User: How can a helical minibinder grip a surface that mixes greasy side chains, exposed backbone and charges? The target is 16S rRNA (guanine(966)-N(2))-methyltransferase RsmD from Bacteroidota.

Target sequence: MRIIGGEFGGRRFNPPANIPARPTTELAKEALFNILSNSIDLEDIKTLDLFSGTGSITYELVSRGAGMVTAIEKDEKSFAFIKKMATDLKIIDRTTIIRGDVFKFLKQCTAQFDLIFADPPYALANIDELPKLVFEKNLLVPGGIFVMEHGNRNNYEKHPNFSRSKNYGTSLFTIFTAPNNITE

Starting binder: NEEELEQQAEILREYLRGLRREFRELDEAGKLDEDERRQFRNDIRYNERQYERVRERLREVRARQ

The two are predicted to dock like this:
Amino acid sequence: MRIIGGEFGGRRFNPPANIPARPTTELAKEALFNILSNSIDLEDIKTLDLFSGTGSITYELVSRGAGMVTAIEKDEKSFAFIKKMATDLKIIDRTTIIRGDVFKFLKQCTAQFDLIFADPPYALANIDELPKLVFEKNLLVPGGIFVMEHGNRNNYEKHPNFSRSKNYGTSLFTIFTAPNNITE
Amino acid sequence: NEEELEQQAEILREYLRGLRREFRELDEAGKLDEDERRQFRNDIRYNERQYERVRERLREVRARQ
Repeated sequence: MRIIGGEFGGRRFNPPANIPARPTTELAKEALFNILSNSIDLEDIKTLDLFSGTGSITYELVSRGAGMVTAIEKDEKSFAFIKKMATDLKIIDRTTIIRGDVFKFLKQCTAQFDLIFADPPYALANIDELPKLVFEKNLLVPGGIFVMEHGNRNNYEKHPNFSRSKNYGTSLFTIFTAPNNITE
Repeated sequence: NEEELEQQAEILREYLRGLRREFRELDEAGKLDEDERRQFRNDIRYNERQYERVRERLREVRARQ
């Protein structure tokens, strides 16, 4: 696996084989960040990485200049790997790594973020609750972006905050945007 | 850096407060088996360790001012 752009661009990392996370391809991650860079300035933004897995998105966000990245991961082995990588990259002070359930975190969270990314297991029964919680809890700043990676069985085109979807093989990225409160 | 450490501490404190409340309520209601109880304790312990490290870093930064 590789960090693609920014400060750590070209750096490789090798998660243990026993991590139960689906790896995001380098191609899919590159395409996602090209879209994000055209939509939002990544420098110094506050971000949330839900179902962080191997931490691939967290490392990429920090590498591209994000301010604070909060990563939520329930699996002990994935959590331990993310902590080790944050130490090795010397980014501990730019990351908040929480071992916990994503839905429990979202229900309790009162902070707002510029960007929220979620890569839930495709078989997750309550996957549709993710966009619902993000917007009902007002977890995005005005103009903030929520990105969800999911399979072909889910479709969010009718969601009020839907912006667009991109297909990268077996994965879709659906992008949602929070309204901009300055337009009057 | 101090502002970022304060944000980290607040996020962790908020999550821990909610996690402890949920554990207490479910345990008192008799709704947790031994595996679930162990999972709650492990989650609390790991997040407490991170919170304490952030608090220590914050104290160090404040002491240099």

Reply: It has to cover the nonpolar patches while finding partners for the polar groups it buries. Here, binder helix 1 lies over target Met68, Ile98 and Phe105, while helix 2 runs along the target strand bearing Ile97 and Arg99. All structures and binding outcomes here are computer predictions, not measurements.

User: What happens with binder Gln50 to Glu, in helix 2?

Reply: This mutant scores above the start and becomes the running best. Glutamate keeps glutamine's hydrogen bond to the backbone of target Ile97 and adds a salt bridge to target Lys83, the likely source of the gain.

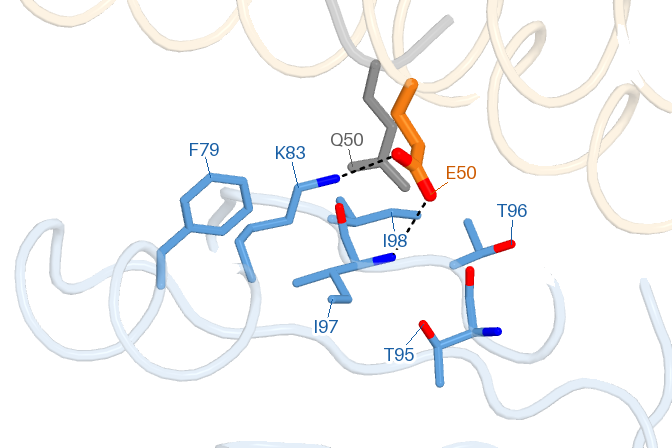
Gln50 to Glu near target Lys83 and Ile97, with the old side chain gray, the new one orange and target residues blue. Dashes in these pictures mark polar contacts in a single prediction; the discussion ignores those that don't recur across predictions.

User: And Glu50 to Arg?

Reply: The modelled interaction gets much weaker, so Glu50 stays. No reliable binding arrangement emerges, but replacing the partner of target Lys83 with a bulky positive group plausibly causes repulsion.

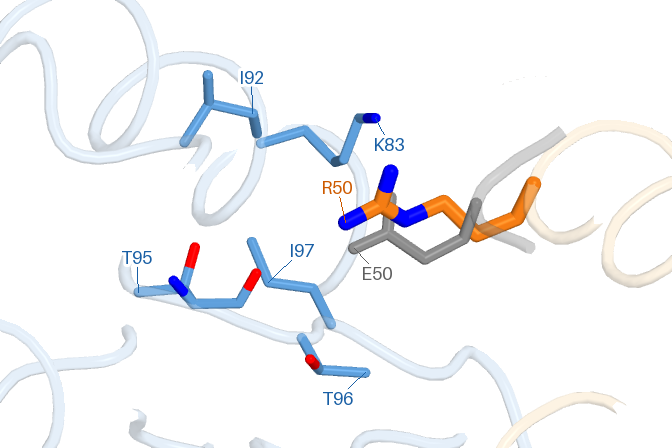
Glu50 to Arg near target Lys83 and Ile97.

User: What about Tyr46 to Phe together with Glu50 to Arg?

Reply: It scores far below the running best, again without a trustworthy placement. Binder Tyr46 normally rests against target Phe79 and Arg99, but Arg50 alone already causes a large drop, so this says little about Phe46.

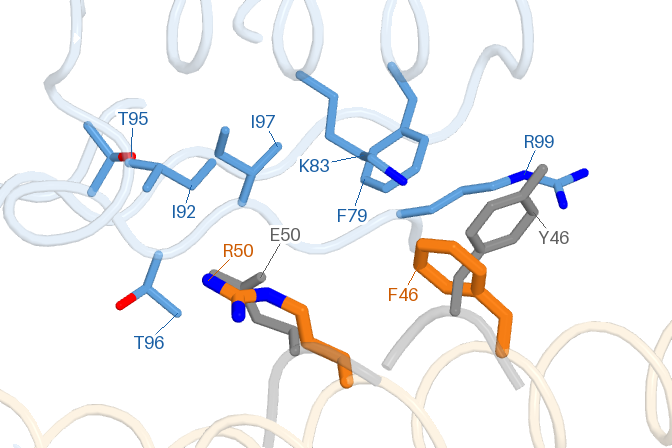
Tyr46 to Phe and Glu50 to Arg near target Phe79, Lys83 and Arg99.

User: Gln7 to Asp in helix 1, with Asn47 to Phe in helix 2?

Reply: The pair is expected to hurt and is dropped. Asp7 turns a simple contact with target Lys46 into a salt bridge. Phe47 leans on target Ile98 but gives up asparagine's hydrogen bond to the target's Arg99 backbone, and binder Leu12 loses Ile98. The ring may be crowding its neighbors, though neither edit is isolated.

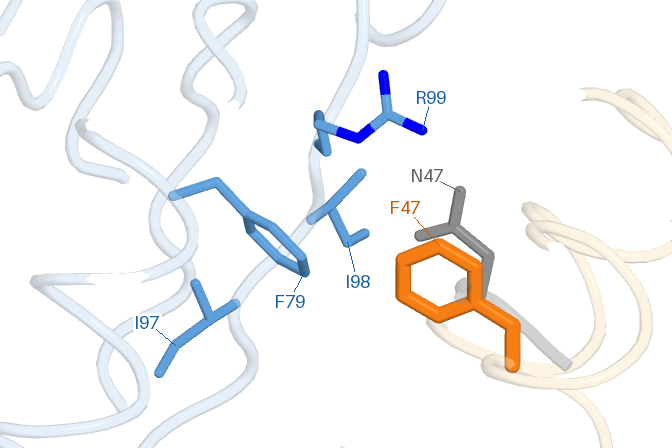
Asn47 to Phe near target Ile98 and Arg99.

User: How do Leu5 to Val and Glu22 to Asp fare, both in helix 1?

Reply: They score about level with the running best and are not kept. Position 5 goes from no steady contact to grazing target Met68, and Asp22 preserves the salt bridge to target Lys104. Elsewhere, new hydrogen bonds to target Gln108 may offset the loss of binder Glu50's salt bridge.

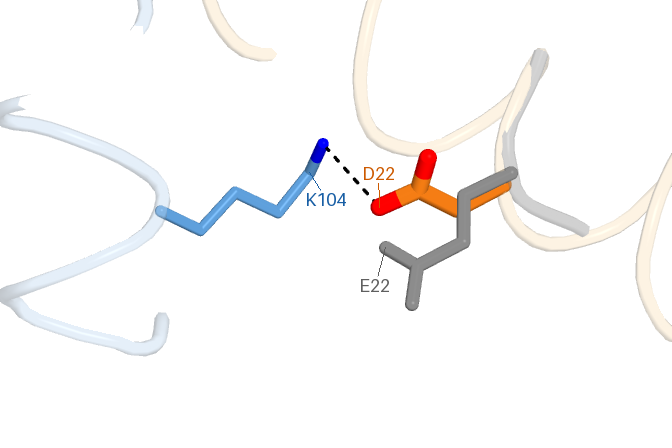
Glu22 to Asp beside target Lys104.

User: Gln7 to Leu plus Glu50 to Arg?

Reply: This is computed to be unfavorable, and the running best stands. Leu7 keeps contact with target Lys46 and adds Met68. Arg50 trades the target's Lys83 and Ile97 for backbone hydrogen bonds at Ile92 and Thr95. The drop is smaller than with Arg50 alone, so leucine's nonpolar contact may partly compensate.

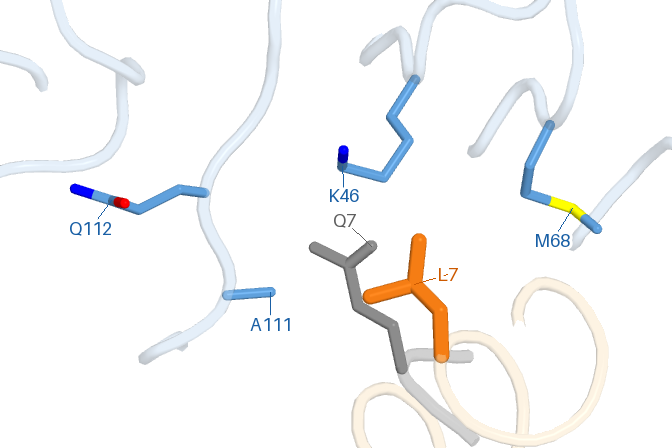
Gln7 to Leu near target Lys46 and Met68.

User: Leu19 to Phe in helix 1, with Tyr46 to Phe?

Reply: The modelled interaction is essentially unchanged, so neither is adopted. Position 19 only brushes target Gln108 either way. Phe46 sits against target Phe79 and Arg99 as tyrosine does, suggesting that the hydroxyl is dispensable there.

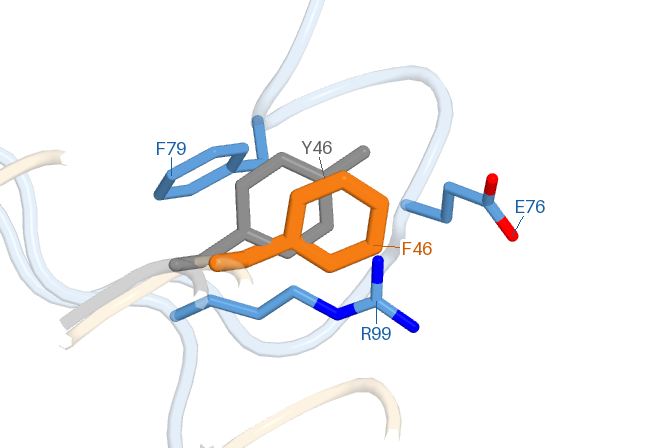
Tyr46 to Phe near target Glu76, Phe79 and Arg99.

User: Gln39 to Tyr and Asn47 to Phe, both in helix 2?

Reply: The mutant scores below the running best and is set aside. Tyr39 hydrogen-bonds to target Arg99, which glutamine hardly reaches, and Phe47 nestles among target Phe79, Ile98 and Arg99. Yet Asn47's backbone hydrogen bond goes, and binder Leu12 again loses Ile98. Phe47 is the common suspect, though it never appears alone.

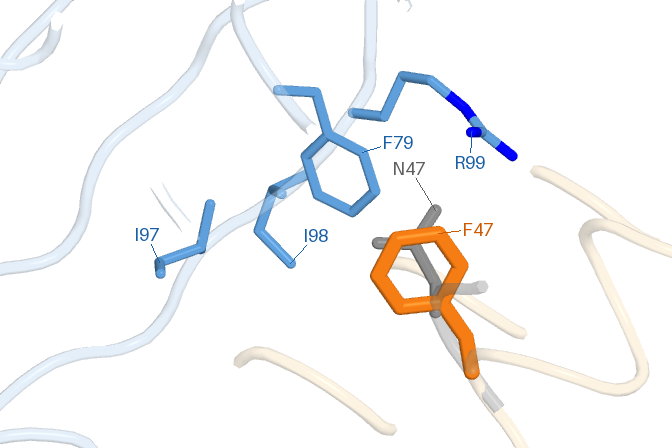
Asn47 to Phe among target Phe79, Ile98 and Arg99.

User: Glu14 to Asp in helix 1, with Phe40 to Lys in helix 2?

Reply: These are expected to make little difference and are not carried forward. The shorter Asp14 retains the hydrogen bonds to target Thr110. Phe40 scarcely meets target Lys104, and lysine puts a like charge nearby with no evident net cost.

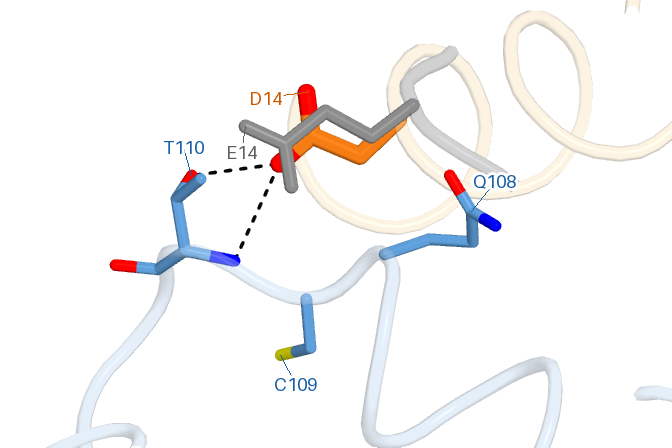
Glu14 to Asp near target Thr110.

User: Glu4 to Val and Tyr15 to Phe, both in helix 1?

Reply: The modelled interaction gets much stronger, and this becomes the running best. Val4 settles onto target Met68, which glutamate only skims. Phe15 keeps the ring's contacts with target Ile98, Gly100, Lys104 and Phe105, but loses the hydrogen bond to the Asp101 backbone. Both edits put nonpolar groups on largely nonpolar surface, and either could be responsible.

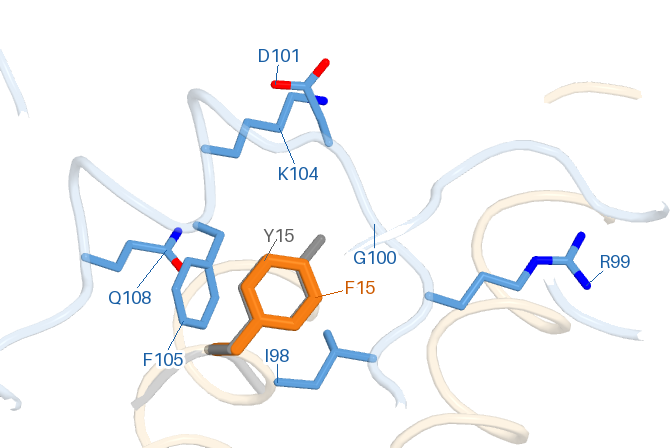
Tyr15 to Phe near target Ile98, Asp101 and Phe105.

User: What does Phe15 to Tyr do, with Val4 in place?

Reply: It is computed to be strongly unfavorable, so Phe15 stays, now with evidence of its own. The hydrogen bond to target Asp101 returns, while binder Gln8 loses its bond to target Thr70. Accommodating the hydroxyl probably costs more, in shed water or a shifted helix, than it repays.

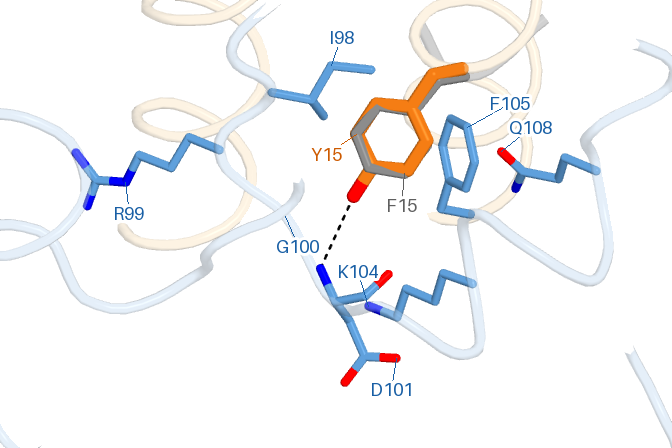
Phe15 to Tyr near target Ile98, Asp101 and Phe105.

User: And Glu50 to Ser?

Reply: That is expected to hurt, and Glu50 remains. Serine gives up the salt bridge to target Lys83, the hydrogen bond to the Ile97 backbone and the contact with Thr96. It appears too short for the job, besides lacking the charge.

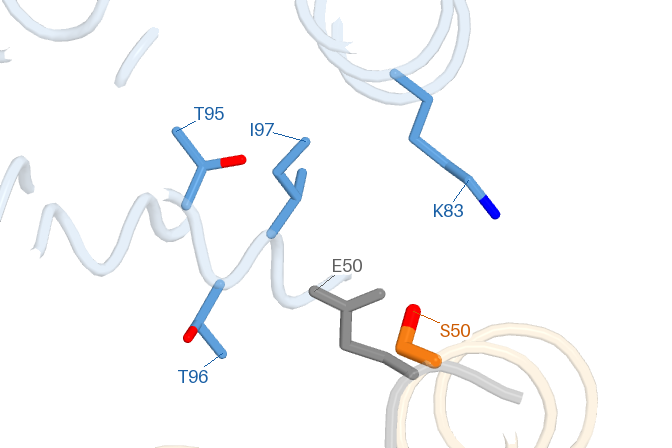
Glu50 to Ser near target Lys83, Thr96 and Ile97.

User: Gln7 to Arg with Gly18 to Ser, both in helix 1?

Reply: This mutant scores above the running best and replaces it. Arg7 still lies against target Lys46 and bonds to the Gln112 backbone, but loses glutamine's hydrogen bond to Lys46. Ser18 makes fuller contact with target Gln108 than glycine does, and binder Phe15 now engages Gln108 too, while binder Glu14 lets go of target Thr110. The closer fit at Gln108 may explain the gain, but the credit cannot be divided.

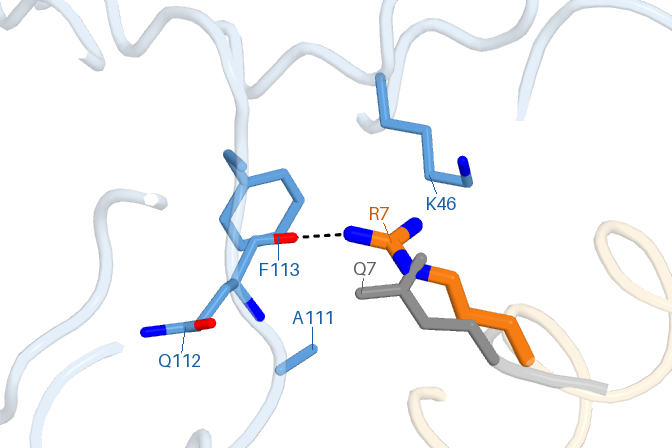
Gln7 to Arg near target Lys46 and Gln112.

User: Glu22 to Asp with Asp43 to Tyr, in helices 1 and 2?

Reply: The modelled interaction gets far weaker, with no dependable docked structure, and both are discarded. The original acids form salt bridges with target Lys104 and Arg99, respectively. Asp22 is tolerated in the earlier mutant, so suspicion falls on the bulky, uncharged Tyr43.

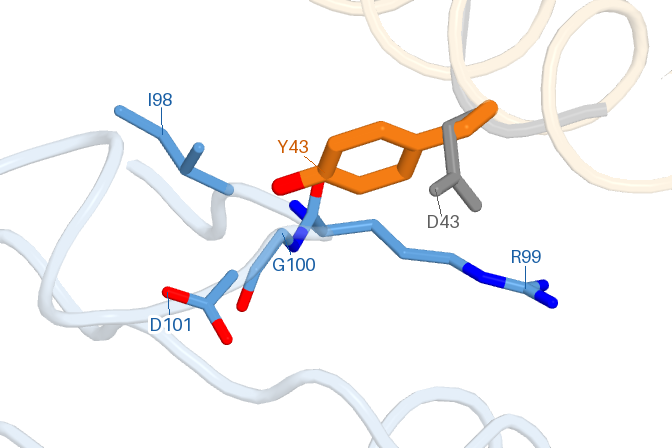
Asp43 to Tyr near target Arg99, with the mutant laid onto the earlier design's pose.

User: What about Phe15 to Tyr, now alongside Arg7 and Ser18?

Reply: It scores below the running best, which keeps Phe15. Tyrosine holds onto target Ile98, Phe105 and Gln108, but slips off Gly100 and Lys104 and makes no bond to Asp101. Binder Gln8 again loses target Thr70, consistent with a hydroxyl that disturbs the fit.

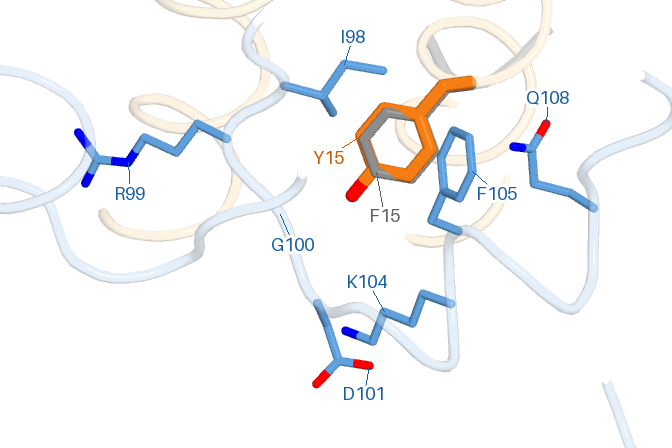
Phe15 to Tyr near target Gly100, Lys104 and Phe105.

User: And Glu22 to Asp alone?

Reply: It is computed to be about neutral, and Glu22 stays. The shorter acid loses the salt bridge to target Lys104, so that bridge seems to contribute little. This also points more firmly to Tyr43 as the cause of the paired mutant's large drop.

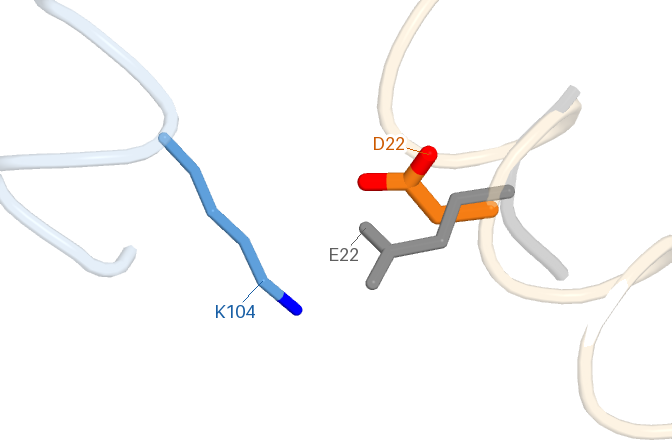
Glu22 to Asp beside target Lys104.

User: Arg53 to Glu and Arg57 to Glu, in helix 2?

Reply: Together they are expected to hurt greatly and are not kept. Both arginines pair with target Asp93, and Arg53 also bonds to the target backbone at Ile92 and Thr95. Glu53 finds target Lys83 instead, Glu57 has no stable partner, and binder Glu50 loses its bond to target Ile97. The target's Asp93 loop apparently prefers positive charge.

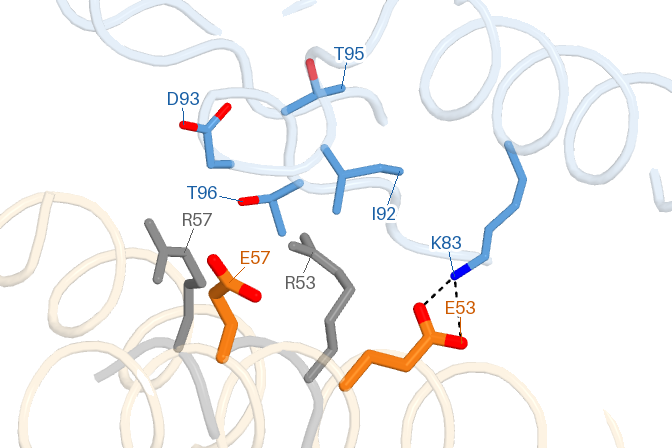
Arg53 to Glu and Arg57 to Glu near target Lys83 and Asp93.

User: Which design comes out best overall?

Reply: The one carrying Glu4 to Val, Gln7 to Arg, Tyr15 to Phe, Gly18 to Ser and Gln50 to Glu. It scores far above the start, with a confidently predicted interface.

Final binder: NEEVLERQAEILREFLRSLRREFRELDEAGKLDEDERRQFRNDIRYNEREYERVRERLREVRARQ

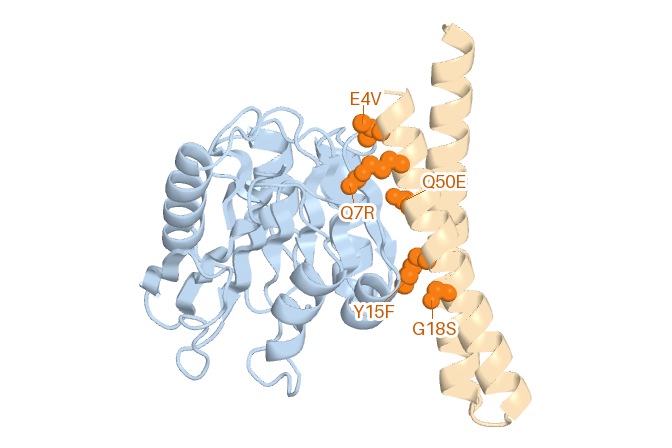
The final complex, with the target pale blue, the binder pale orange and side chains that differ from the start as orange spheres.

User: So what does this target want from a binder?

Reply: On helix 1, the predictions favor a nonpolar face, above all phenylalanine at 15 against target Ile98 and Phe105, flanked by binder Ile11 and Leu12. Val4, Arg7 and Ser18 belong to favorable pairs of edits, though their individual worth is unknown.

On helix 2, they favor matched charges and hydrogen bonds to the target's backbone: Glu50 for target Lys83 and Ile97, arginines at 53 and 57 for target Asp93, and probably Asp43 and Asn47 for target Arg99. Position 46 seems to accept either tyrosine or phenylalanine, and positions 14 and 22 either acid.

They argue against tyrosine at 15, arginine or serine at 50, acids at 53 and 57 together and, less certainly, aromatic rings at 43 or 47.